A cysteine, next to a histidine on a strand, is the most distinctive residue at this binding site. The site belongs to 1,6-anhydro-N-acetylmuramyl-L-alanine amidase AmpD from Gammaproteobacteria, and the binder is a nanobody. Nothing here is measured: all structures and effects on binding come from computation.

Target sequence: MHTDQHWLSEASQVPSPNFDDRPDPDDISLLVIHCISLPPGEFGNACIDQLFCNRLNPDEHPYFKEIHQLTVSSHLVIKRSGEIVQYVPFDKRAWHAGQSNYEGRERCNDFSIGIELEGTEAVPYTEAQYLELAAVVKTLLATYPGLSGQRITGHSDIAPGRKTDPGESFDWQKFYCLLGK

Starting nanobody: QVQLVESGGGLVQAGGSLRLSCAASGRPISIYAVGWFRQAPGKEREFVAAIGAGGGSTYYADSVKGRFTISRDNAKNTVYLQMNSLKPEDTAVYYCAATAALHLTVGAEEYTYWGQGTQVTVSS

Predicted structure:
Amino acid sequence: MHTDQHWLSEASQVPSPNFDDRPDPDDISLLVIHCISLPPGEFGNACIDQLFCNRLNPDEHPYFKEIHQLTVSSHLVIKRSGEIVQYVPFDKRAWHAGQSNYEGRERCNDFSIGIELEGTEAVPYTEAQYLELAAVVKTLLATYPGLSGQRITGHSDIAPGRKTDPGESFDWQKFYCLLGK
Amino acid sequence: QVQLVESGGGLVQAGGSLRLSCAASGRPISIYAVGWFRQAPGKEREFVAAIGAGGGSTYYADSVKGRFTISRDNAKNTVYLQMNSLKPEDTAVYYCAATAALHLTVGAEEYTYWGQGTQVTVSS
Repeated sequence: MHTDQHWLSEASQVPSPNFDDRPDPDDISLLVIHCISLPPGEFGNACIDQLFCNRLNPDEHPYFKEIHQLTVSSHLVIKRSGEIVQYVPFDKRAWHAGQSNYEGRERCNDFSIGIELEGTEAVPYTEAQYLELAAVVKTLLATYPGLSGQRITGHSDIAPGRKTDPGESFDWQKFYCLLGK
Repeated sequence: QVQLVESGGGLVQAGGSLRLSCAASGRPISIYAVGWFRQAPGKEREFVAAIGAGGGSTYYADSVKGRFTISRDNAKNTVYLQMNSLKPEDTAVYYCAATAALHLTVGAEEYTYWGQGTQVTVSS
């Protein structure tokens, strides 16, 4: 697994229009872990691709009527099977963090990579997801010198009191163990 | 638009129980994350509990963990807050709120729809 012009070699590429330039393209210095499911609690469909590409159909589910106009993205989604989808090249700013702060620095989109795990805050993530997440993060740590094992957070950590993802269902100890191997 | 109406507040002695209801109309409650917030006089509104859309995920403020339970009954279009082992510190106006956020959220600013509130008073 490696990067090619900021695209991950083992990822399916589904380019999103929901990105812009980082203020400093050499400042890639934080990893943010999220979770996502569309509709809530449902997995294994194309709805996340559709949301991130502004193609979510509001008539397919009542939840979509509320959210289909959001202009959001993350760099990666790791599906329940371990399939990796990339929407935004890593040197570009994805729109995943919202109002955020990491160690006193606001606007975490500017300097972070957003990784979504297909899941919920309550349902355990799969073994395949942990293995692929560890492999992806090892690759990114080797590629981007501003990243480190001490600069990996959940969305909840950079938006305390606002966000809860990836939730208590994400086993940080398991992830760090796999990352150390 | 969804409209939210709280009920079930009142006066209760410390150690007692109350069940709050948040009845939704206009849209199915099942498509929303629903949160309970409370505000005591002179204090900021604080998070109490939330339940995710579809009903799986729940989160609780530390001050209420083990004493309060949030649940939903989508057939009745209603979310409940079961409050047990009540303390005088639980005295507040309790608000129900709903949002269609992509993730379960605990921040009041993330919630779009709000009820009018119901008073809970816990006497010692």

Numbering runs sequentially along each chain, without an antibody scheme. Every substitution is in the binder, and each trial is compared with the current lead, initially the starting nanobody.

## Trial 1: Position 104

Is Leu104 to His a gain, a loss or neutral for binding? This CDR3 leucine hydrogen-bonds through its backbone to target Glu121 and Thr164.

Prediction: A gain, and the variant becomes the current lead. Histidine keeps those bonds, rests against both residues and adds a side-chain hydrogen bond to Glu121. Its flat ring probably fits this surface better.

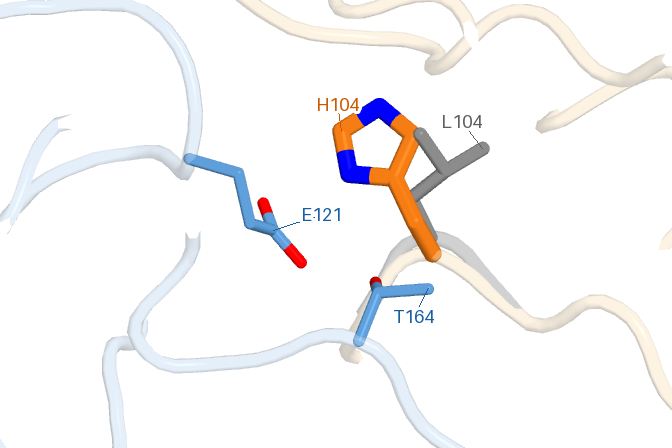
Leu104 to His beside target Glu121 and Thr164, with the old side chain gray, the new one orange and the target's residues blue. In every panel, a dashed line is a polar contact in that particular model; the description keeps to bonds found in a majority of the models.

## Trial 2: Positions 27 and 106

Do Arg27 to Thr and Val106 to Ala make a tighter or looser binder? Arg27 in CDR1 forms a salt bridge with target Glu66, while Val106 in CDR3 touches target Gly161.

Prediction: Neither; affinity roughly matches the current lead, which stays. Thr27 only grazes target Pro62, and Ala106 still meets Gly161, with a backbone hydrogen bond. The salt bridge may matter little, or the changes may offset each other.

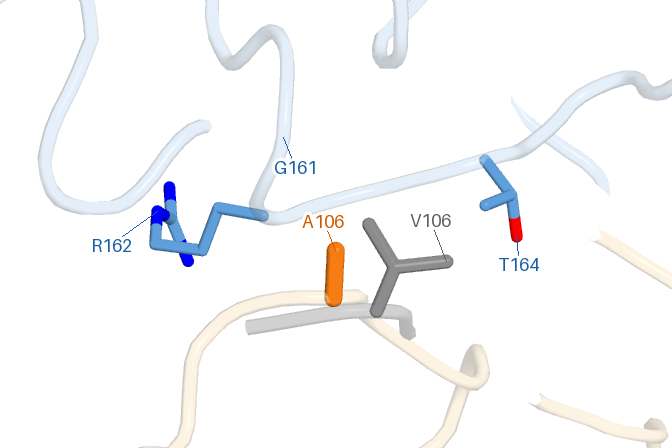
Val106 to Ala near target Gly161, Arg162 and Thr164.

## Trial 3: Positions 57 and 106

Do Ser57 to Asp and Val106 to Ile reduce affinity? Ser57 in CDR2 touches target Glu121 and Ala122, hydrogen-bonding to the latter's backbone. Val106 touches target Gly161.

Prediction: No, they raise it, and both are kept. Ile106 spans target Gly161, Arg162 and Thr164, while binder His103 switches its hydrogen bonds to target Glu116 and His155. Asp57 brings like charge near Glu121, so isoleucine's wider reach is the more plausible benefit, though neither is tested alone.

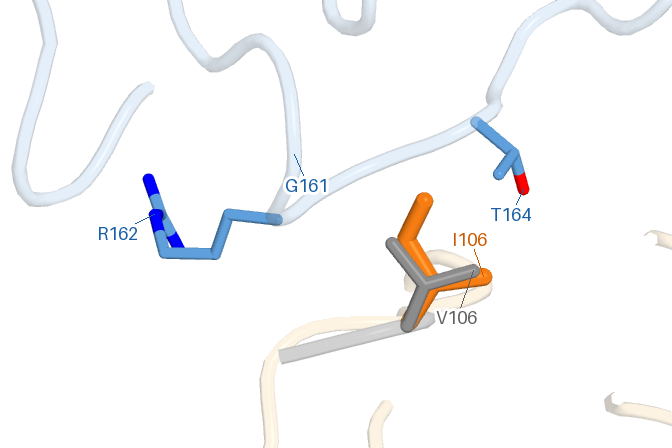
Val106 to Ile near target Gly161, Arg162 and Thr164.

## Trial 4: Positions 59, 103, 107 and 113

How do Tyr59 to Gly, His103 to Leu, Gly107 to Ala and Tyr113 to Trp affect this binder? Tyr59 and Tyr113 hydrogen-bond to target Glu121 and Glu66 respectively. His103 bonds to target Glu116 and His155, and Gly107 to the target Arg162 backbone.

Prediction: The variant probably falls far below the current lead and is dropped. It cannot be placed reliably on the target. Leucine may be ill-suited to the polar surroundings of position 103, but any of the four could contribute.

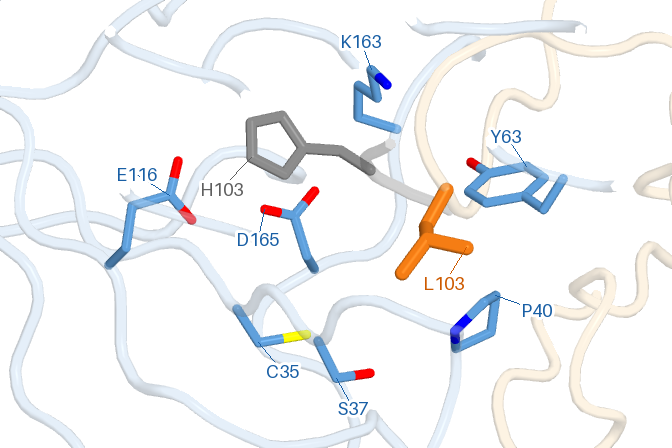
His103 to Leu among target residues including Cys35, Glu116, Lys163 and Asp165.

## Trial 5: Position 32

In which direction, if any, does Tyr32 to Ser move binding? This CDR1 tyrosine lies against target Glu66 and hydrogen-bonds to it.

Prediction: Sharply downward, so tyrosine stays. No dependable bound arrangement emerges. Serine keeps a hydroxyl but lacks the ring, whose bulk may support the binder's loops as well as reach the target.

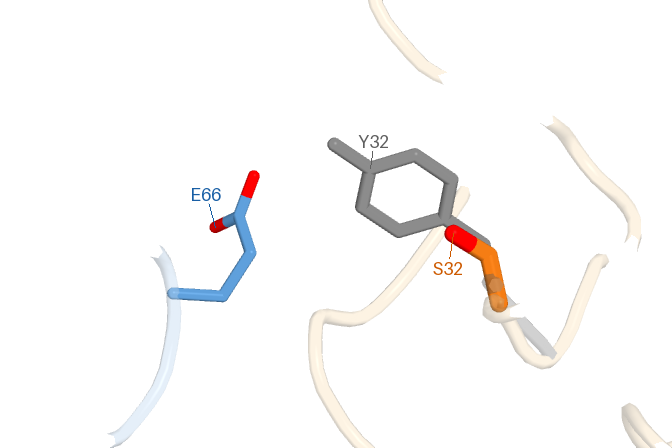
Tyr32 to Ser near target Glu66, with the variant overlaid on the earlier design's pose.

## Trial 6: Positions 100, 103, 104 and 113

Are Ala100 to Val, His103 to Arg, His104 to Phe and Tyr113 to Phe together affinity-enhancing or affinity-reducing? Ala100 touches target Tyr63 and Glu66, and Tyr113 bonds to Glu66. His103 bonds to target Glu116 and His155, while His104 contacts target Glu121 and Thr164.

Prediction: Enhancing, and all four enter the current lead. Arg103 forms a salt bridge with Glu116 and a hydrogen bond to the target Cys35 backbone. Val100 covers Tyr63 and Glu66, Phe104 meets Glu121, and both Phe113 and binder Tyr32 lose touch with Glu66. The new charge pairing may help, but no substitution can claim the gain alone.

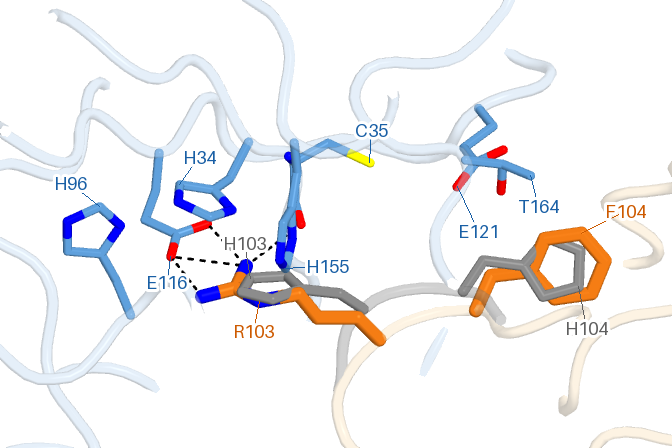
His103 to Arg and His104 to Phe among target residues including His34, Cys35, Glu116, Glu121 and Thr164.

## Trial 7: Position 102

Does Leu102 to Phe count as a gain, a loss or neutral? This CDR3 leucine nestles against hydrophobic target Ile36, Leu38 and Leu51.

Prediction: A large loss, so leucine remains. Phenylalanine keeps Ile36 and Leu51 but trades Leu38 for target Leu70 and Val72, while binder Phe104 leaves target Glu121. The patch seems selective about shape, and the ring may displace the loop.

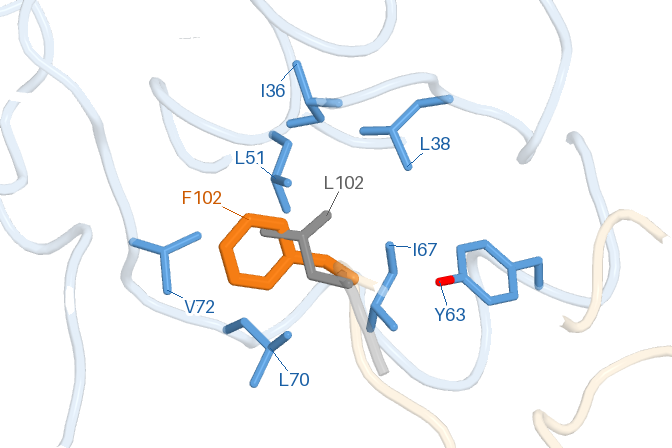
Leu102 to Phe among target residues including Ile36, Leu38, Leu51, Leu70 and Val72.

## Trial 8: Position 107

Does Gly107 to Pro give a tighter or looser binder? This CDR3 glycine only brushes target Gly161 and Arg162.

Prediction: Much looser, with no trustworthy placement, so glycine stays. Proline restricts the backbone and removes its amide hydrogen, possibly preventing a turn that the loop needs.

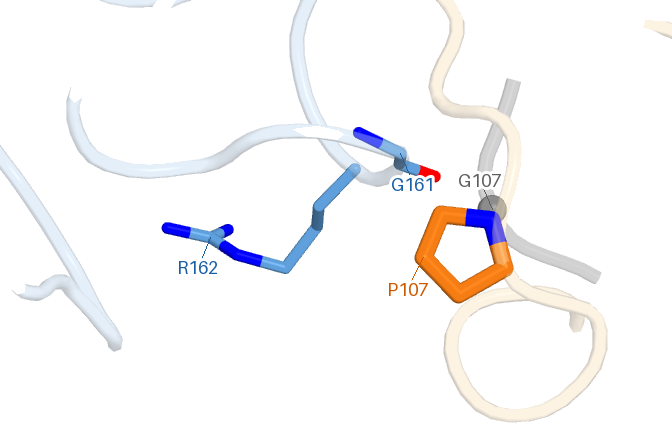
Gly107 to Pro beside target Gly161 and Arg162.

## Trial 9: Position 31

Does Ile31 to Leu reduce affinity? This CDR1 isoleucine rests on target Pro62 and Tyr63.

Prediction: Yes, and it is set aside. Leucine touches the same pair, so local contacts do not explain the drop. Elsewhere, binder Leu102 loses target Leu38 and binder Lys65 loses a salt bridge with target Glu168, suggesting a shifted fit.

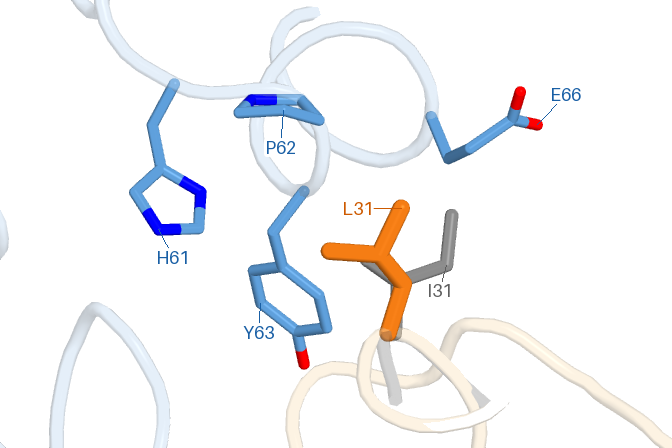
Ile31 to Leu near target His61, Pro62, Tyr63 and Glu66.

## Trial 10: Positions 53, 59, 102 and 110

How do Ala53 to Val, Tyr59 to Asn, Leu102 to Val and Glu110 to Gln compare with the current lead? Ala53 touches target Pro40, Tyr59 target Thr164, and Leu102 the hydrophobic patch. Glu110 forms salt bridges with target Arg162 and Lys163.

Prediction: They probably underperform it greatly and are discarded. How the variant would sit is unresolved. Glutamine removes a complementary charge and valine shortens the reach of position 102, but the causes cannot be separated.

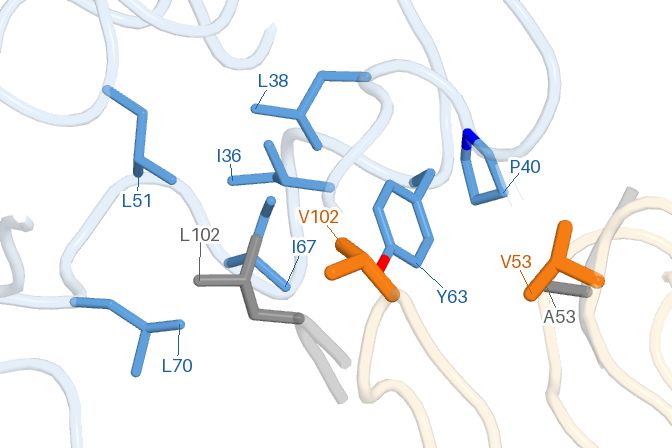
Leu102 to Val and Ala53 to Val, overlaid on the earlier design's pose, near target residues including Ile36, Leu38, Pro40 and Leu51.

## Trial 11: Positions 57, 59, 101 and 102

Which way does binding move with Asp57 to Tyr, Tyr59 to His, Ala101 to Val and Leu102 to Pro? Asp57 hydrogen-bonds to the backbone of target Glu121 and Ala122, and Tyr59 touches target Thr164. Ala101's backbone bonds to target Tyr63, while Leu102 meets target Ile36, Leu38 and Leu51.

Prediction: Downward, so none is kept. His59 and Val101 preserve their contacts, and Tyr57 touches Glu121 and Ala122 without hydrogen bonds. Pro102 reaches Leu51 and target Leu70 but misses Ile36 and Leu38, one plausible cost among several.

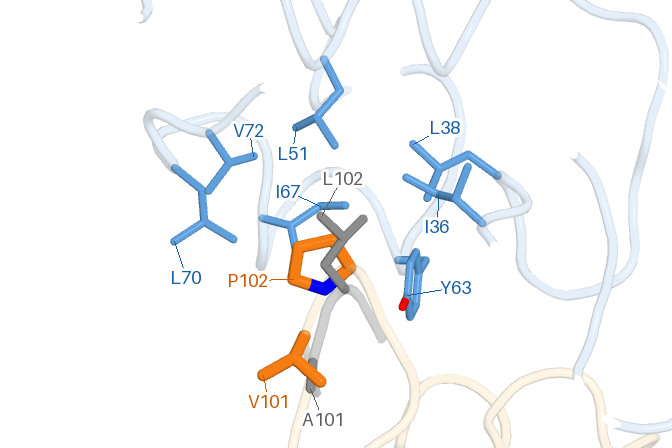
Leu102 to Pro and Ala101 to Val near target residues including Ile36, Leu38, Leu51, Tyr63 and Leu70.

## Trial 12: Position 57

Is Asp57 to Ile expected to enhance or reduce affinity? Besides its hydrogen bonds to the target backbone, Asp57 lies against target Thr120 and Glu121.

Prediction: To enhance it, making this the current lead. Isoleucine gives up the bonds but keeps both neighbours, and binder Phe104 shifts from Glu121 to target Thr164. Retaining contact without a negative charge beside Glu121 probably helps.

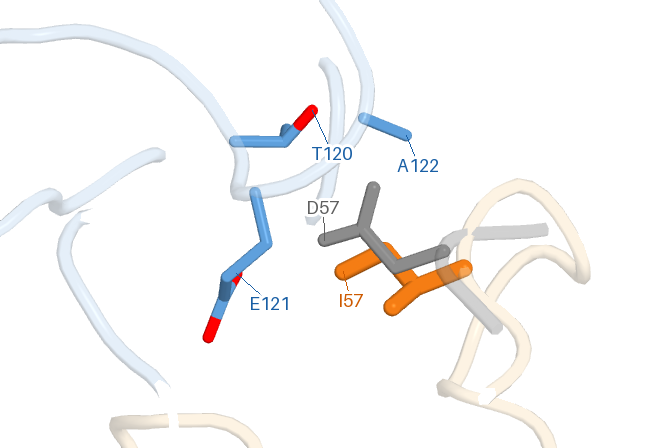
Asp57 to Ile beside target Thr120, Glu121 and Ala122.

## Trial 13: Position 104

Is Phe104 to Leu a gain, a loss or neutral? The phenylalanine ring rests on target Thr164.

Prediction: A large loss, so the ring stays. Leucine only skims Thr164 and nearby target residues. Together with the first trial, this suggests that a flat ring matters more here than hydrophobicity alone.

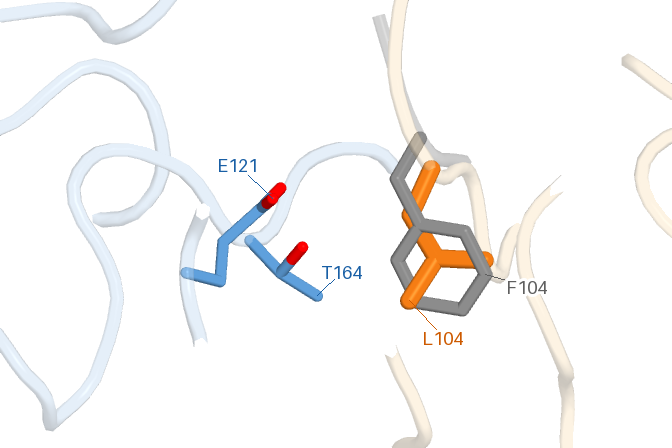
Phe104 to Leu near target Glu121 and Thr164.

## Trial 14: Position 106

Is the Ile106 to Gln variant a tighter or looser binder? Isoleucine covers target Gly161, Arg162 and Thr164, with a backbone hydrogen bond to Arg162.

Prediction: Far looser, and it is not kept. Its position on the target is uncertain. Alanine, valine and isoleucine all give viable modelled complexes, so this spot probably prefers a nonpolar side chain.

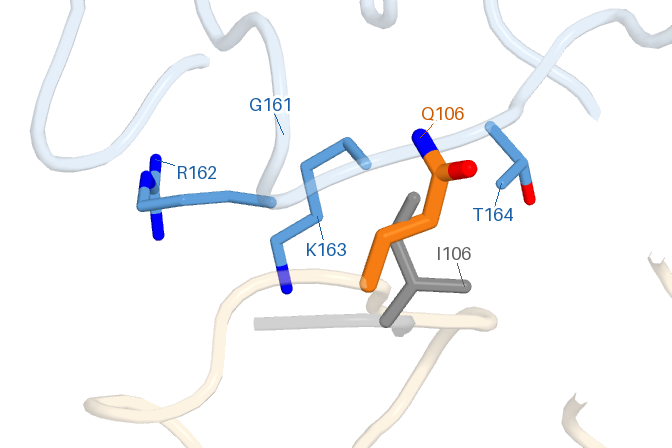
Ile106 to Gln near target Gly161, Arg162, Lys163 and Thr164.

## Trial 15: Positions 59 and 103

Do Tyr59 to Glu and Arg103 to Tyr reduce affinity? Tyr59 touches target Thr164. Arg103 pairs with target Glu116 and bonds to the target Cys35 backbone.

Prediction: Yes, greatly, and the current lead stands. Glu59 still touches Thr164. Tyr103 hydrogen-bonds to Glu116, but the salt bridge and Cys35 bond vanish. That loss, or added negative charge near target Glu121, could be responsible.

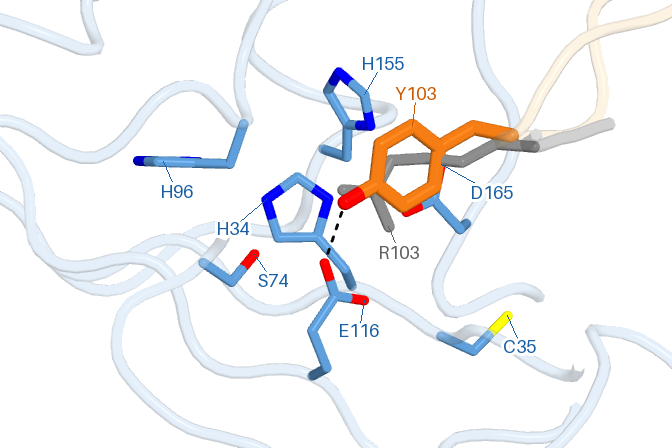
Arg103 to Tyr among target residues including His34, Cys35, Glu116, His155 and Asp165.

## What the target wants

The best design comes from trial 12. It differs from the start at Ile57, Val100, Arg103, Phe104, Ile106 and Phe113, and is predicted to bind far better, with a confidently modelled interface.

Final nanobody: QVQLVESGGGLVQAGGSLRLSCAASGRPISIYAVGWFRQAPGKEREFVAAIGAGGGITYYADSVKGRFTISRDNAKNTVYLQMNSLKPEDTAVYYCAATVALRFTIGAEEYTFWGQGTQVTVSS

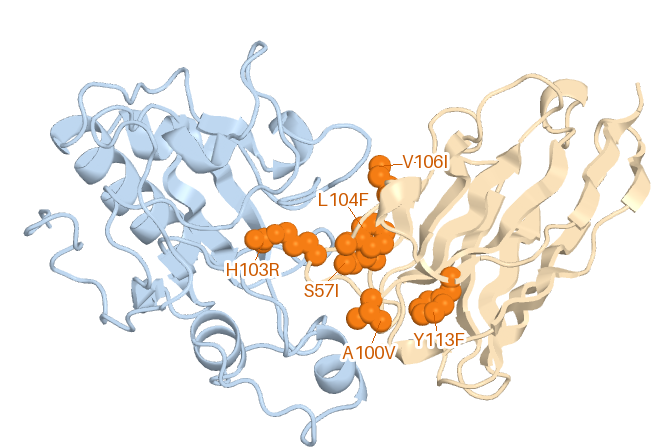
The final complex, with the target pale blue, the binder pale orange and side chains that differ from the start as orange spheres.

The predictions favor an interface carried mainly by the binder's CDR3. They support leucine at 102 against target Ile36 and Leu51, a ring at 104 by target Thr164, and a nonpolar residue at 106 along target Gly161 and Arg162. Binder Arg103 complements target Glu116, and binder Glu110 complements target Arg162 and Lys163, although neither is varied alone. Outside CDR3, isoleucine suits binder position 31 by target Pro62 and position 57 by target Thr120 and Glu121.

The predictions argue against phenylalanine at 102, leucine at 104, glutamine at 106 and negative charge at 57. They also favor keeping the binder's Tyr32 and Gly107, which have little direct contact in the final complex but may hold its loops in shape.